# Designing a minibinder against an aminoglycoside phosphotransferase

The target is a protein from Actinomycetes listed as an aminoglycoside phosphotransferase, possibly just one domain of it. The site is a largely helical surface where nonpolar side chains are bordered by charged residues and loops. The binder, 78 residues long, meets it with two helices and their adjoining loops.

Target sequence: MRLRQRSLRDLQILLLGYGVALDVHGIDEEFEWRPVGPFAQWLEARFGWPMALGWAAAVEEHADGEDPLDVFFRLRDEYRAVSRERA

Starting binder: SSVEEALEMVLEFLERLVESGVSERFFRALVEFIRDFLERLLEEDPEAYAYYGDFLKRLRRIVARYYRRRRARRRKSQ

A model of the two together, with the target as the first chain:
Amino acid sequence: MRLRQRSLRDLQILLLGYGVALDVHGIDEEFEWRPVGPFAQWLEARFGWPMALGWAAAVEEHADGEDPLDVFFRLRDEYRAVSRERA
Amino acid sequence: SSVEEALEMVLEFLERLVESGVSERFFRALVEFIRDFLERLLEEDPEAYAYYGDFLKRLRRIVARYYRRRRARRRKSQ
């Protein structure tokens, strides 16, 4: 197991906590970083990666020896670029 | 770097939580998790030390802002 894999999982857990806070407080905000949210759906469409355990697990599984955190931020930047282009 | 990007993202969402006006219990829990996250990063990745001081300063500012806003909300919720 690579040392930095915990960092990406921890990041997803933090973001899950944010989503739970929204849900508990009845805040109707679309939130792209839910484990099976818009970002995860984009990854699944692009790569065919299963999202049963969310995007962090999928990225870790397919990092191919690269630091999963580095892979995540590269994909995040790509996702953001694609989202802007639709306008 | 990815370490810097992760720390920036953490602060971004904590700021959003301040703006959302969530309960103190949820806010404190997330702040505690963020402190634990930083501690694990420092243990596992020495690069995190380059961002430590600035991160803690910014974190303290966000926490202070939460309590200022909470105080204002309590006055208005009469």

All structures and binding effects here are a model's predictions, presumably sensible but not measured. Each mutant is made from, and compared with, the best design so far, called the working design.

## 1. L17W + F26I

What happens when L17W enlarges a side chain in the binder's first helix and F26I shrinks one in its second? The mutant is far less likely to bind, by the model. Leu17 lay against target Tyr18, and Phe26 covered target Ala21, Val24 and His25. The mutant cannot be placed reliably, so its contacts are unknown, and neither replacement can be singled out.

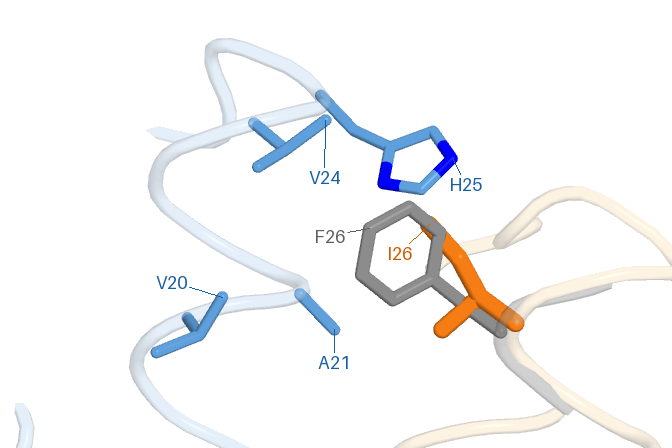
F26I, laid onto the earlier design's pose, near target Val20, Ala21, Val24 and His25, with the old side chain gray, the new one orange and target residues blue. Dashes in these pictures mark polar contacts in a single prediction; the discussion ignores those that don't recur across predictions.

## 2. L17R

How does the binder fare with L17R alone? The calculation strongly disfavors it. Leucine offered a nonpolar surface to the ring of target Tyr18, and with arginine no dependable complex emerges. A long, charged side chain may fit poorly there.

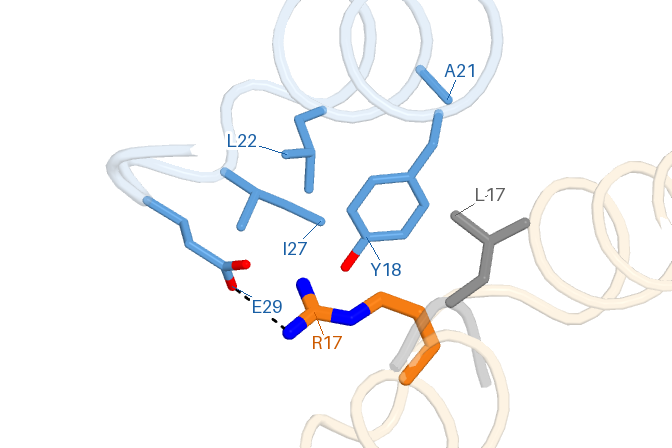
L17R beside target Tyr18, Ala21, Leu22, Ile27 and Glu29.

## 3. F13M

What does F13M do in the middle of the first helix? It is predicted to be very helpful. Phe13 touched target Leu15, Tyr18, Phe31 and Trp33, whereas Met13 touches Leu14, Leu15 and Tyr18. The second helix also adjusts: binder Leu30 reaches target Gly17, Phe37 reaches target Leu11, and Arg40 rests against target Asp10, while Ala6 and Phe33 give up some contacts. Flexible methionine may let both helices settle better than a rigid ring does. F13M enters the working design.

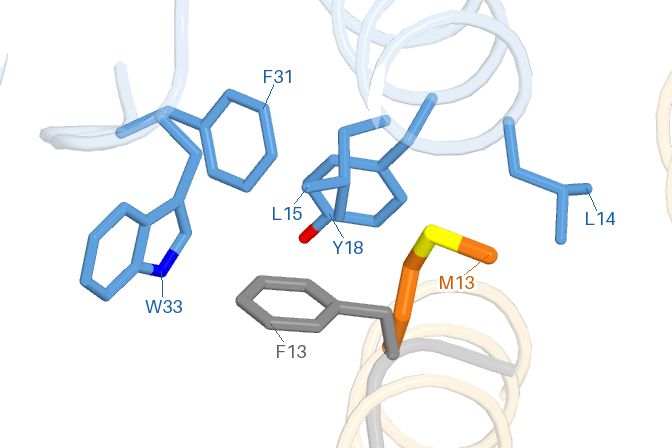
F13M among target Leu14, Leu15, Tyr18, Phe31 and Trp33.

## 4. E44D

Does it matter if E44D shortens the acid at the end of the second helix? Yes, binding becomes far less likely in the model. Glu44 hydrogen-bonded to the backbone of target Gln5, Arg6 and Ser7 and to the Ser7 side chain, and formed a salt bridge with Arg6. Asp44 only grazes target Arg4 and Ser7. In this design, the shorter acid apparently cannot reach those partners.

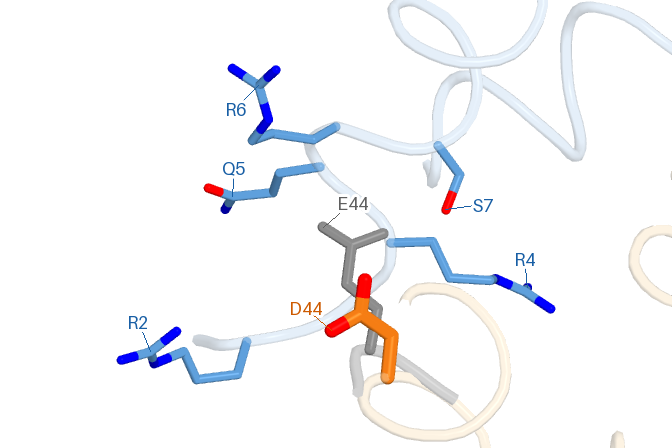
E44D beside target Arg2, Arg4, Gln5, Arg6 and Ser7.

## 5. V22Y

What follows from V22Y, in the loop between the binder's helices? The replacement is predicted to be very harmful. Val22 sat against target His25, and the tyrosine mutant has no trustworthy placement. A large ring might crowd this turn, though no contacts are available to confirm that.

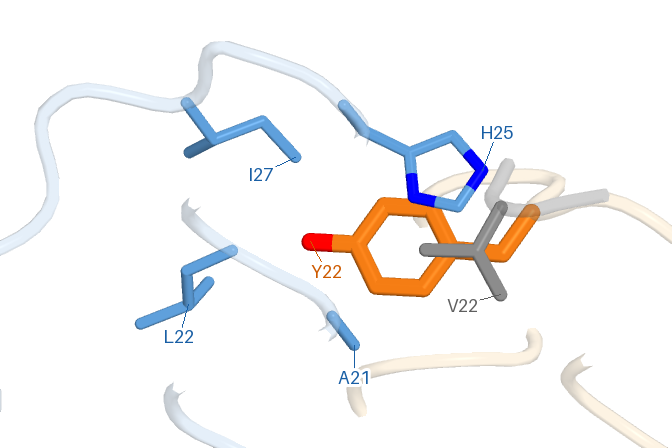
V22Y near target Ala21, Leu22, His25 and Ile27.

## 6. E44N

How does the neutral amide of E44N compare with glutamate? It is heavily disfavored by the calculation. Asn44 touches only target Leu3, giving up the hydrogen bonds and the salt bridge with target Arg6, and binder Val10 loses target Leu14. As with aspartate, the missing polar network is a plausible cause in this design.

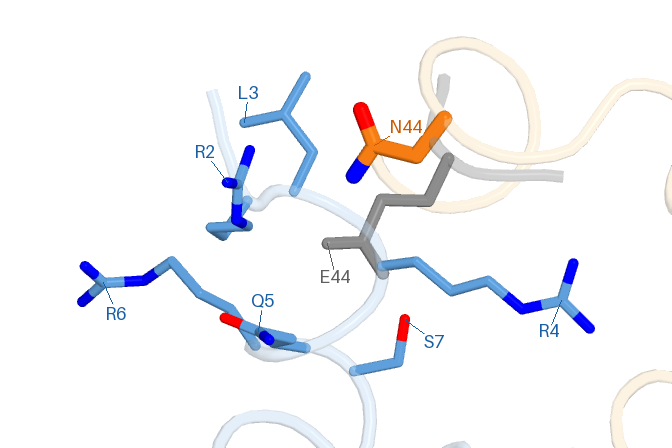
E44N beside the target stretch from Arg2 to Ser7.

## 7. A6I

What is the effect of adding bulk to the first helix with A6I? By the model, the mutant is much less likely to bind. The methyl group of Ala6 lay against target Phe73, and with isoleucine the binder's position becomes uncertain. The helix probably passes too close to the target for a branched side chain.

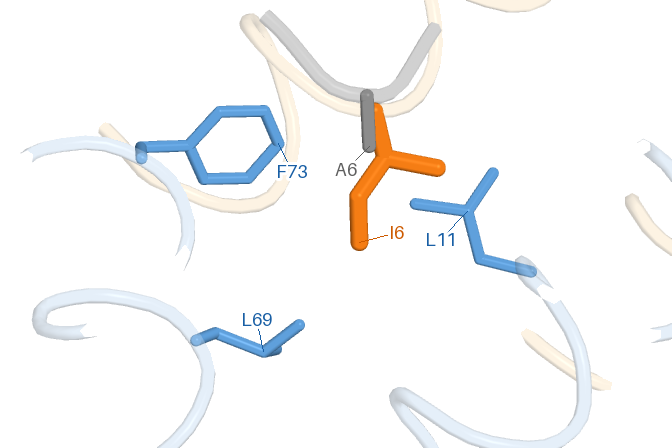
A6I near target Leu11, Leu69 and Phe73.

## 8. L30H + E44F

What do the rings of L30H + E44F do to the second helix? Together they are predicted to do great harm. His30 keeps leucine's contact with target Gly17 and adds Tyr18, but brings polar atoms to a largely nonpolar patch. Phe44 lies against target Leu3 and Arg4, without glutamate's hydrogen bonds or salt bridge. Binder Met13 also trades target Leu14 for Phe31. Either replacement, or both, could be responsible.

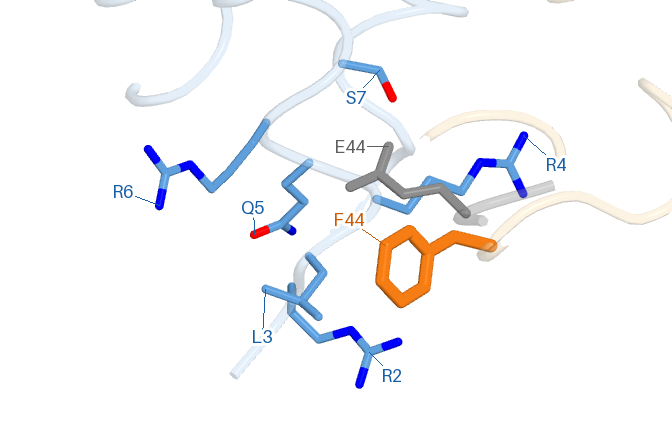
E44F beside the target stretch from Arg2 to Ser7.

## 9. E5D

Does shortening the acid near the binder's start, with E5D, make a difference? It is predicted to be harmless, with no clear gain. Like Glu5, Asp5 touches target Phe73 and forms a salt bridge with target Arg76, so either length seems to serve. The working design keeps glutamate.

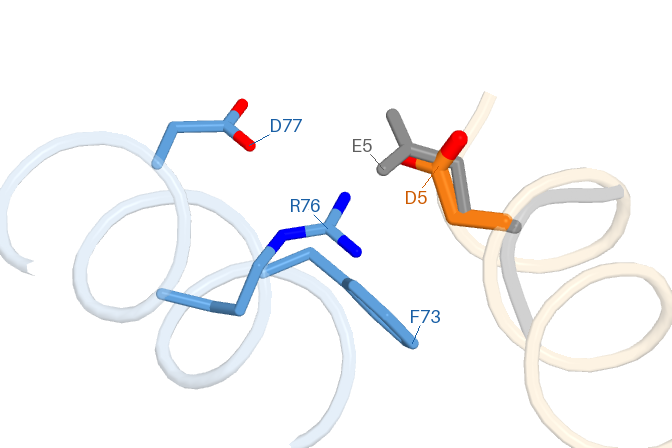
E5D with target Phe73, Arg76 and Asp77.

## 10. R40K + D45K

What comes of placing lysines in the second helix and the following loop, with R40K + D45K? The mutant is more likely to bind, by the model. Lys40 still touches target Asp10 but lacks arginine's salt bridge. Asp45 paired with target Arg4, whereas Lys45 pairs with target Asp67 and rests against Leu69. Binder Glu44 shifts too, losing its hydrogen bond to the target Gln5 backbone and approaching the like charge of target Asp10. The new charge pairing may outweigh these costs, although neither lysine is tested alone. Both are carried forward.

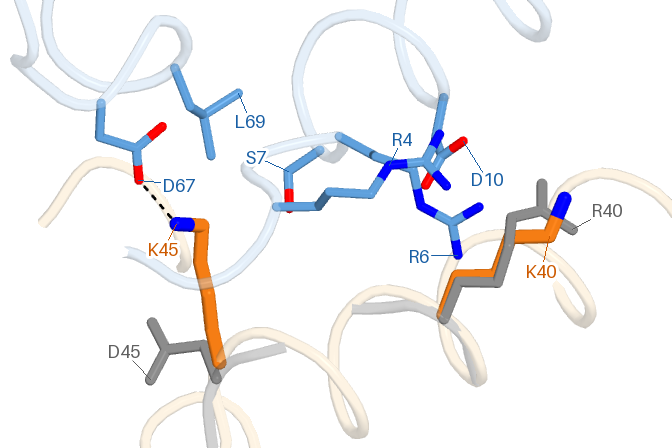
D45K and R40K with target Arg4, Arg6, Ser7, Asp10, Asp67 and Leu69.

## 11. E44D

How does E44D behave with the lysines in place? This time the calculation is about indifferent. Glu44 hydrogen-bonded to target Arg6 and Ser7 but sat near the acids Asp10 and Asp67. Asp44 bonds to the backbone of target Arg4, Gln5 and Ser7 and to the Ser7 side chain, and binder Lys45 gains a bond to the target Arg4 backbone. One network seems to substitute for another. Glu44 stays.

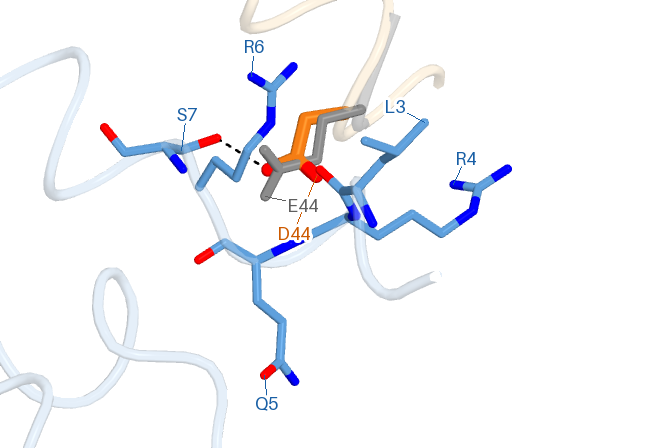
E44D beside the target stretch from Leu3 to Ser7.

## 12. F37V

What happens when F37V takes a ring out of the second helix? The calculation comes down strongly against it. Phe37 spanned target Asp10, Leu11 and Leu14, and valine falls short of Leu11. Binder Val10 and Lys40 also lose their target contacts, while Phe33 picks up target Ile13. The smaller side chain probably leaves this hollow underfilled.

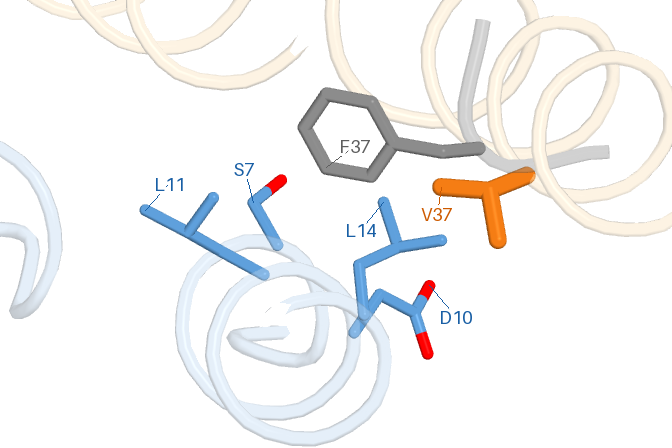
F37V with target Ser7, Asp10, Leu11 and Leu14.

## 13. L17F + K40V

How does L17F + K40V, one replacement in each helix, turn out? The pair makes binding far less likely in the model. Phe17 keeps the contact with target Tyr18. Val40 touches target Arg6 as well as Asp10, and binder Glu43 and Glu44 gain salt bridges with Arg6. These contacts look reasonable and do not explain the decline, which cannot be assigned to either replacement.

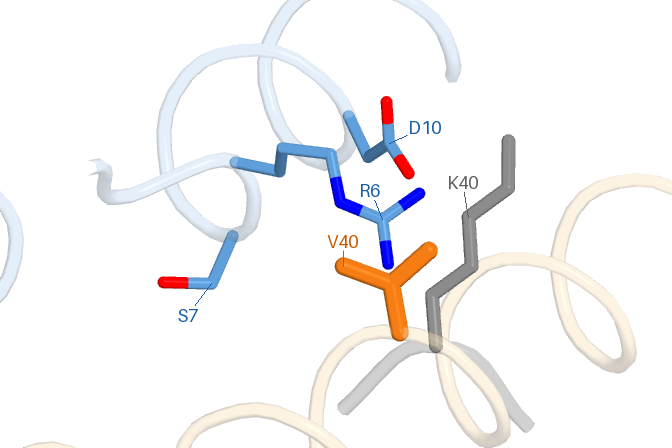
K40V near target Arg6, Ser7 and Asp10.

## 14. A6K

What does the long, charged side chain of A6K do opposite target Phe73? It is predicted to be severely harmful. Alanine touched that ring, but the lysine mutant yields no credible arrangement. Isoleucine and lysine differ in chemistry and are both larger than alanine, which suggests that space is the constraint.

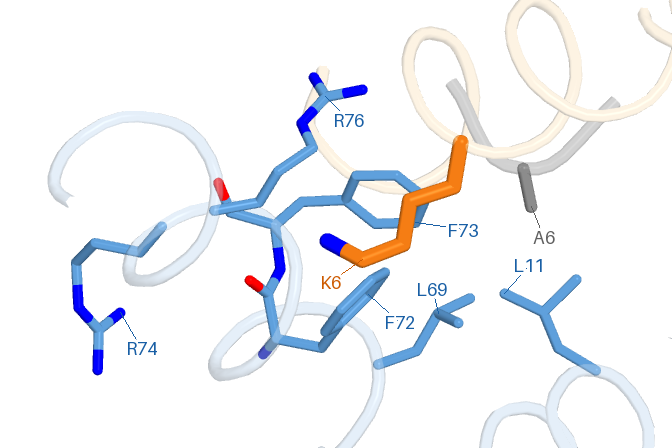
A6K, laid onto the earlier design's pose, near target Leu11, Leu69, Phe72, Phe73, Arg74 and Arg76.

## 15. S20R

What does S20R change at the end of the first helix? The mutant is about as likely to bind as before, by the model. Ser20 only brushed target Ile27 and Glu29, while Arg20 lies against both and forms a salt bridge with Glu29. Binder Lys40 meanwhile loses target Asp10. A salt bridge at the rim may be worth little when water competes for the charges. Serine remains.

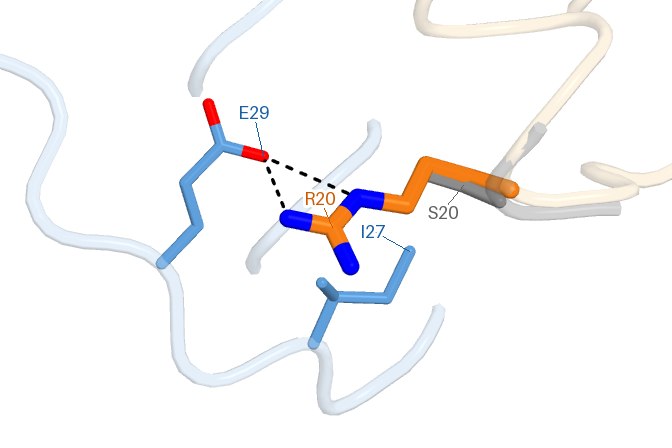
S20R with target Ile27 and Glu29.

## 16. L30F

What is the result of enlarging a nonpolar side chain in the second helix with L30F? The calculation favors it. Leu30 touched only target Gly17, whereas Phe30 covers Leu14, Gly17 and Tyr18. Glycine has no side chain, so it plausibly leaves a shallow recess that a flat ring can fill. Binder Phe33 also reaches target Gly17, and binder Arg16 gains a salt bridge with target Glu32. L30F joins the working design.

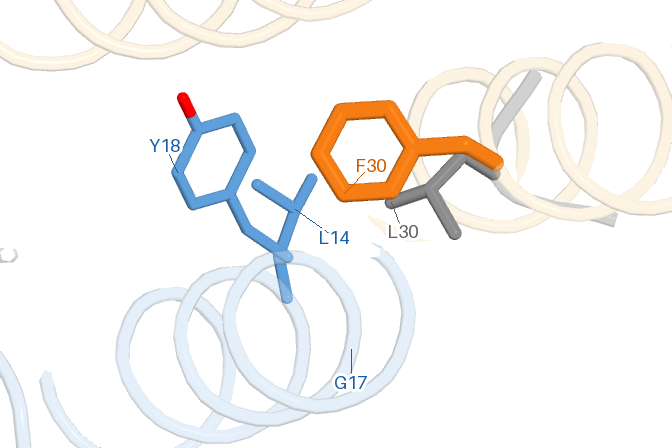
L30F with target Leu14, Gly17 and Tyr18.

## 17. E44N

How does E44N fare alongside the lysines and Phe30? It is predicted to be roughly neutral. Asn44 gives up the hydrogen bonds to target Arg6 and Ser7, but touches target Leu3 and bonds to its backbone. It also removes a negative charge near target Asp10 and Asp67, which may offset the loss. Glu44 is retained.

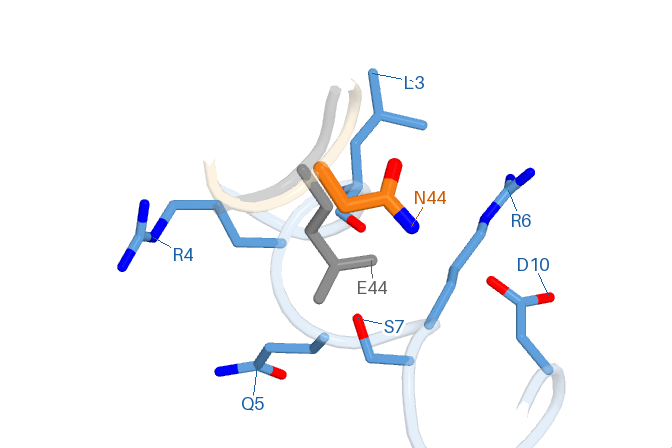
E44N with target Leu3, Arg4, Gln5, Arg6, Ser7 and Asp10.

## What the predictions favor

The best design carries F13M + L30F + R40K + D45K. Its interface is modelled with confidence, and it is predicted to be far more likely to bind than the starting design.

Final binder: SSVEEALEMVLEMLERLVESGVSERFFRAFVEFIRDFLEKLLEEKPEAYAYYGDFLKRLRRIVARYYRRRRARRRKSQ

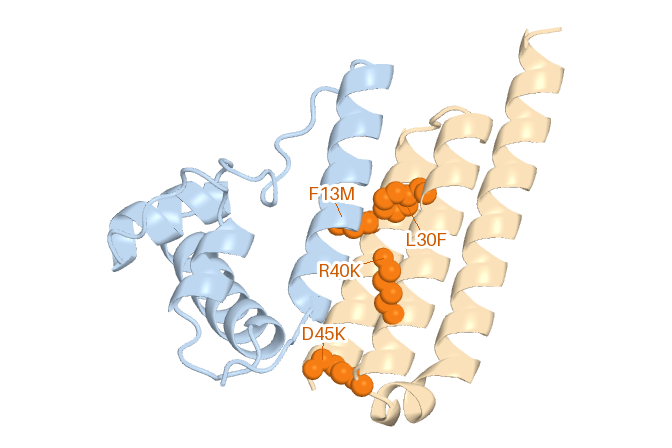
The final complex, with the target pale blue, the binder pale orange and the side chains that differ from the start as orange spheres.

The predictions favor a well-fitted nonpolar core over target Leu11, Leu14, Leu15, Gly17 and Tyr18. On the binder, this means flexible methionine at 13, phenylalanine at 30 and 37, leucine at 17 and small alanine at 6. Binder Met9, Val10, Phe26, Phe33 and Ile34 complete that surface, though none is varied alone.

At the edges, the model accepts either acid at binder position 5, facing target Arg76, and favors lysines at 40 and 45 as a pair, near target Asp10 and Asp67. Position 44 depends on context: glutamate is strongly preferred before the lysines arrive, while aspartate and asparagine do about as well in the later designs.

The predictions argue against larger side chains at binder position 6, arginine at 17, tyrosine at 22 and a small side chain at 37. Extra contacts alone, such as the salt bridge from position 20, do not ensure better predicted binding.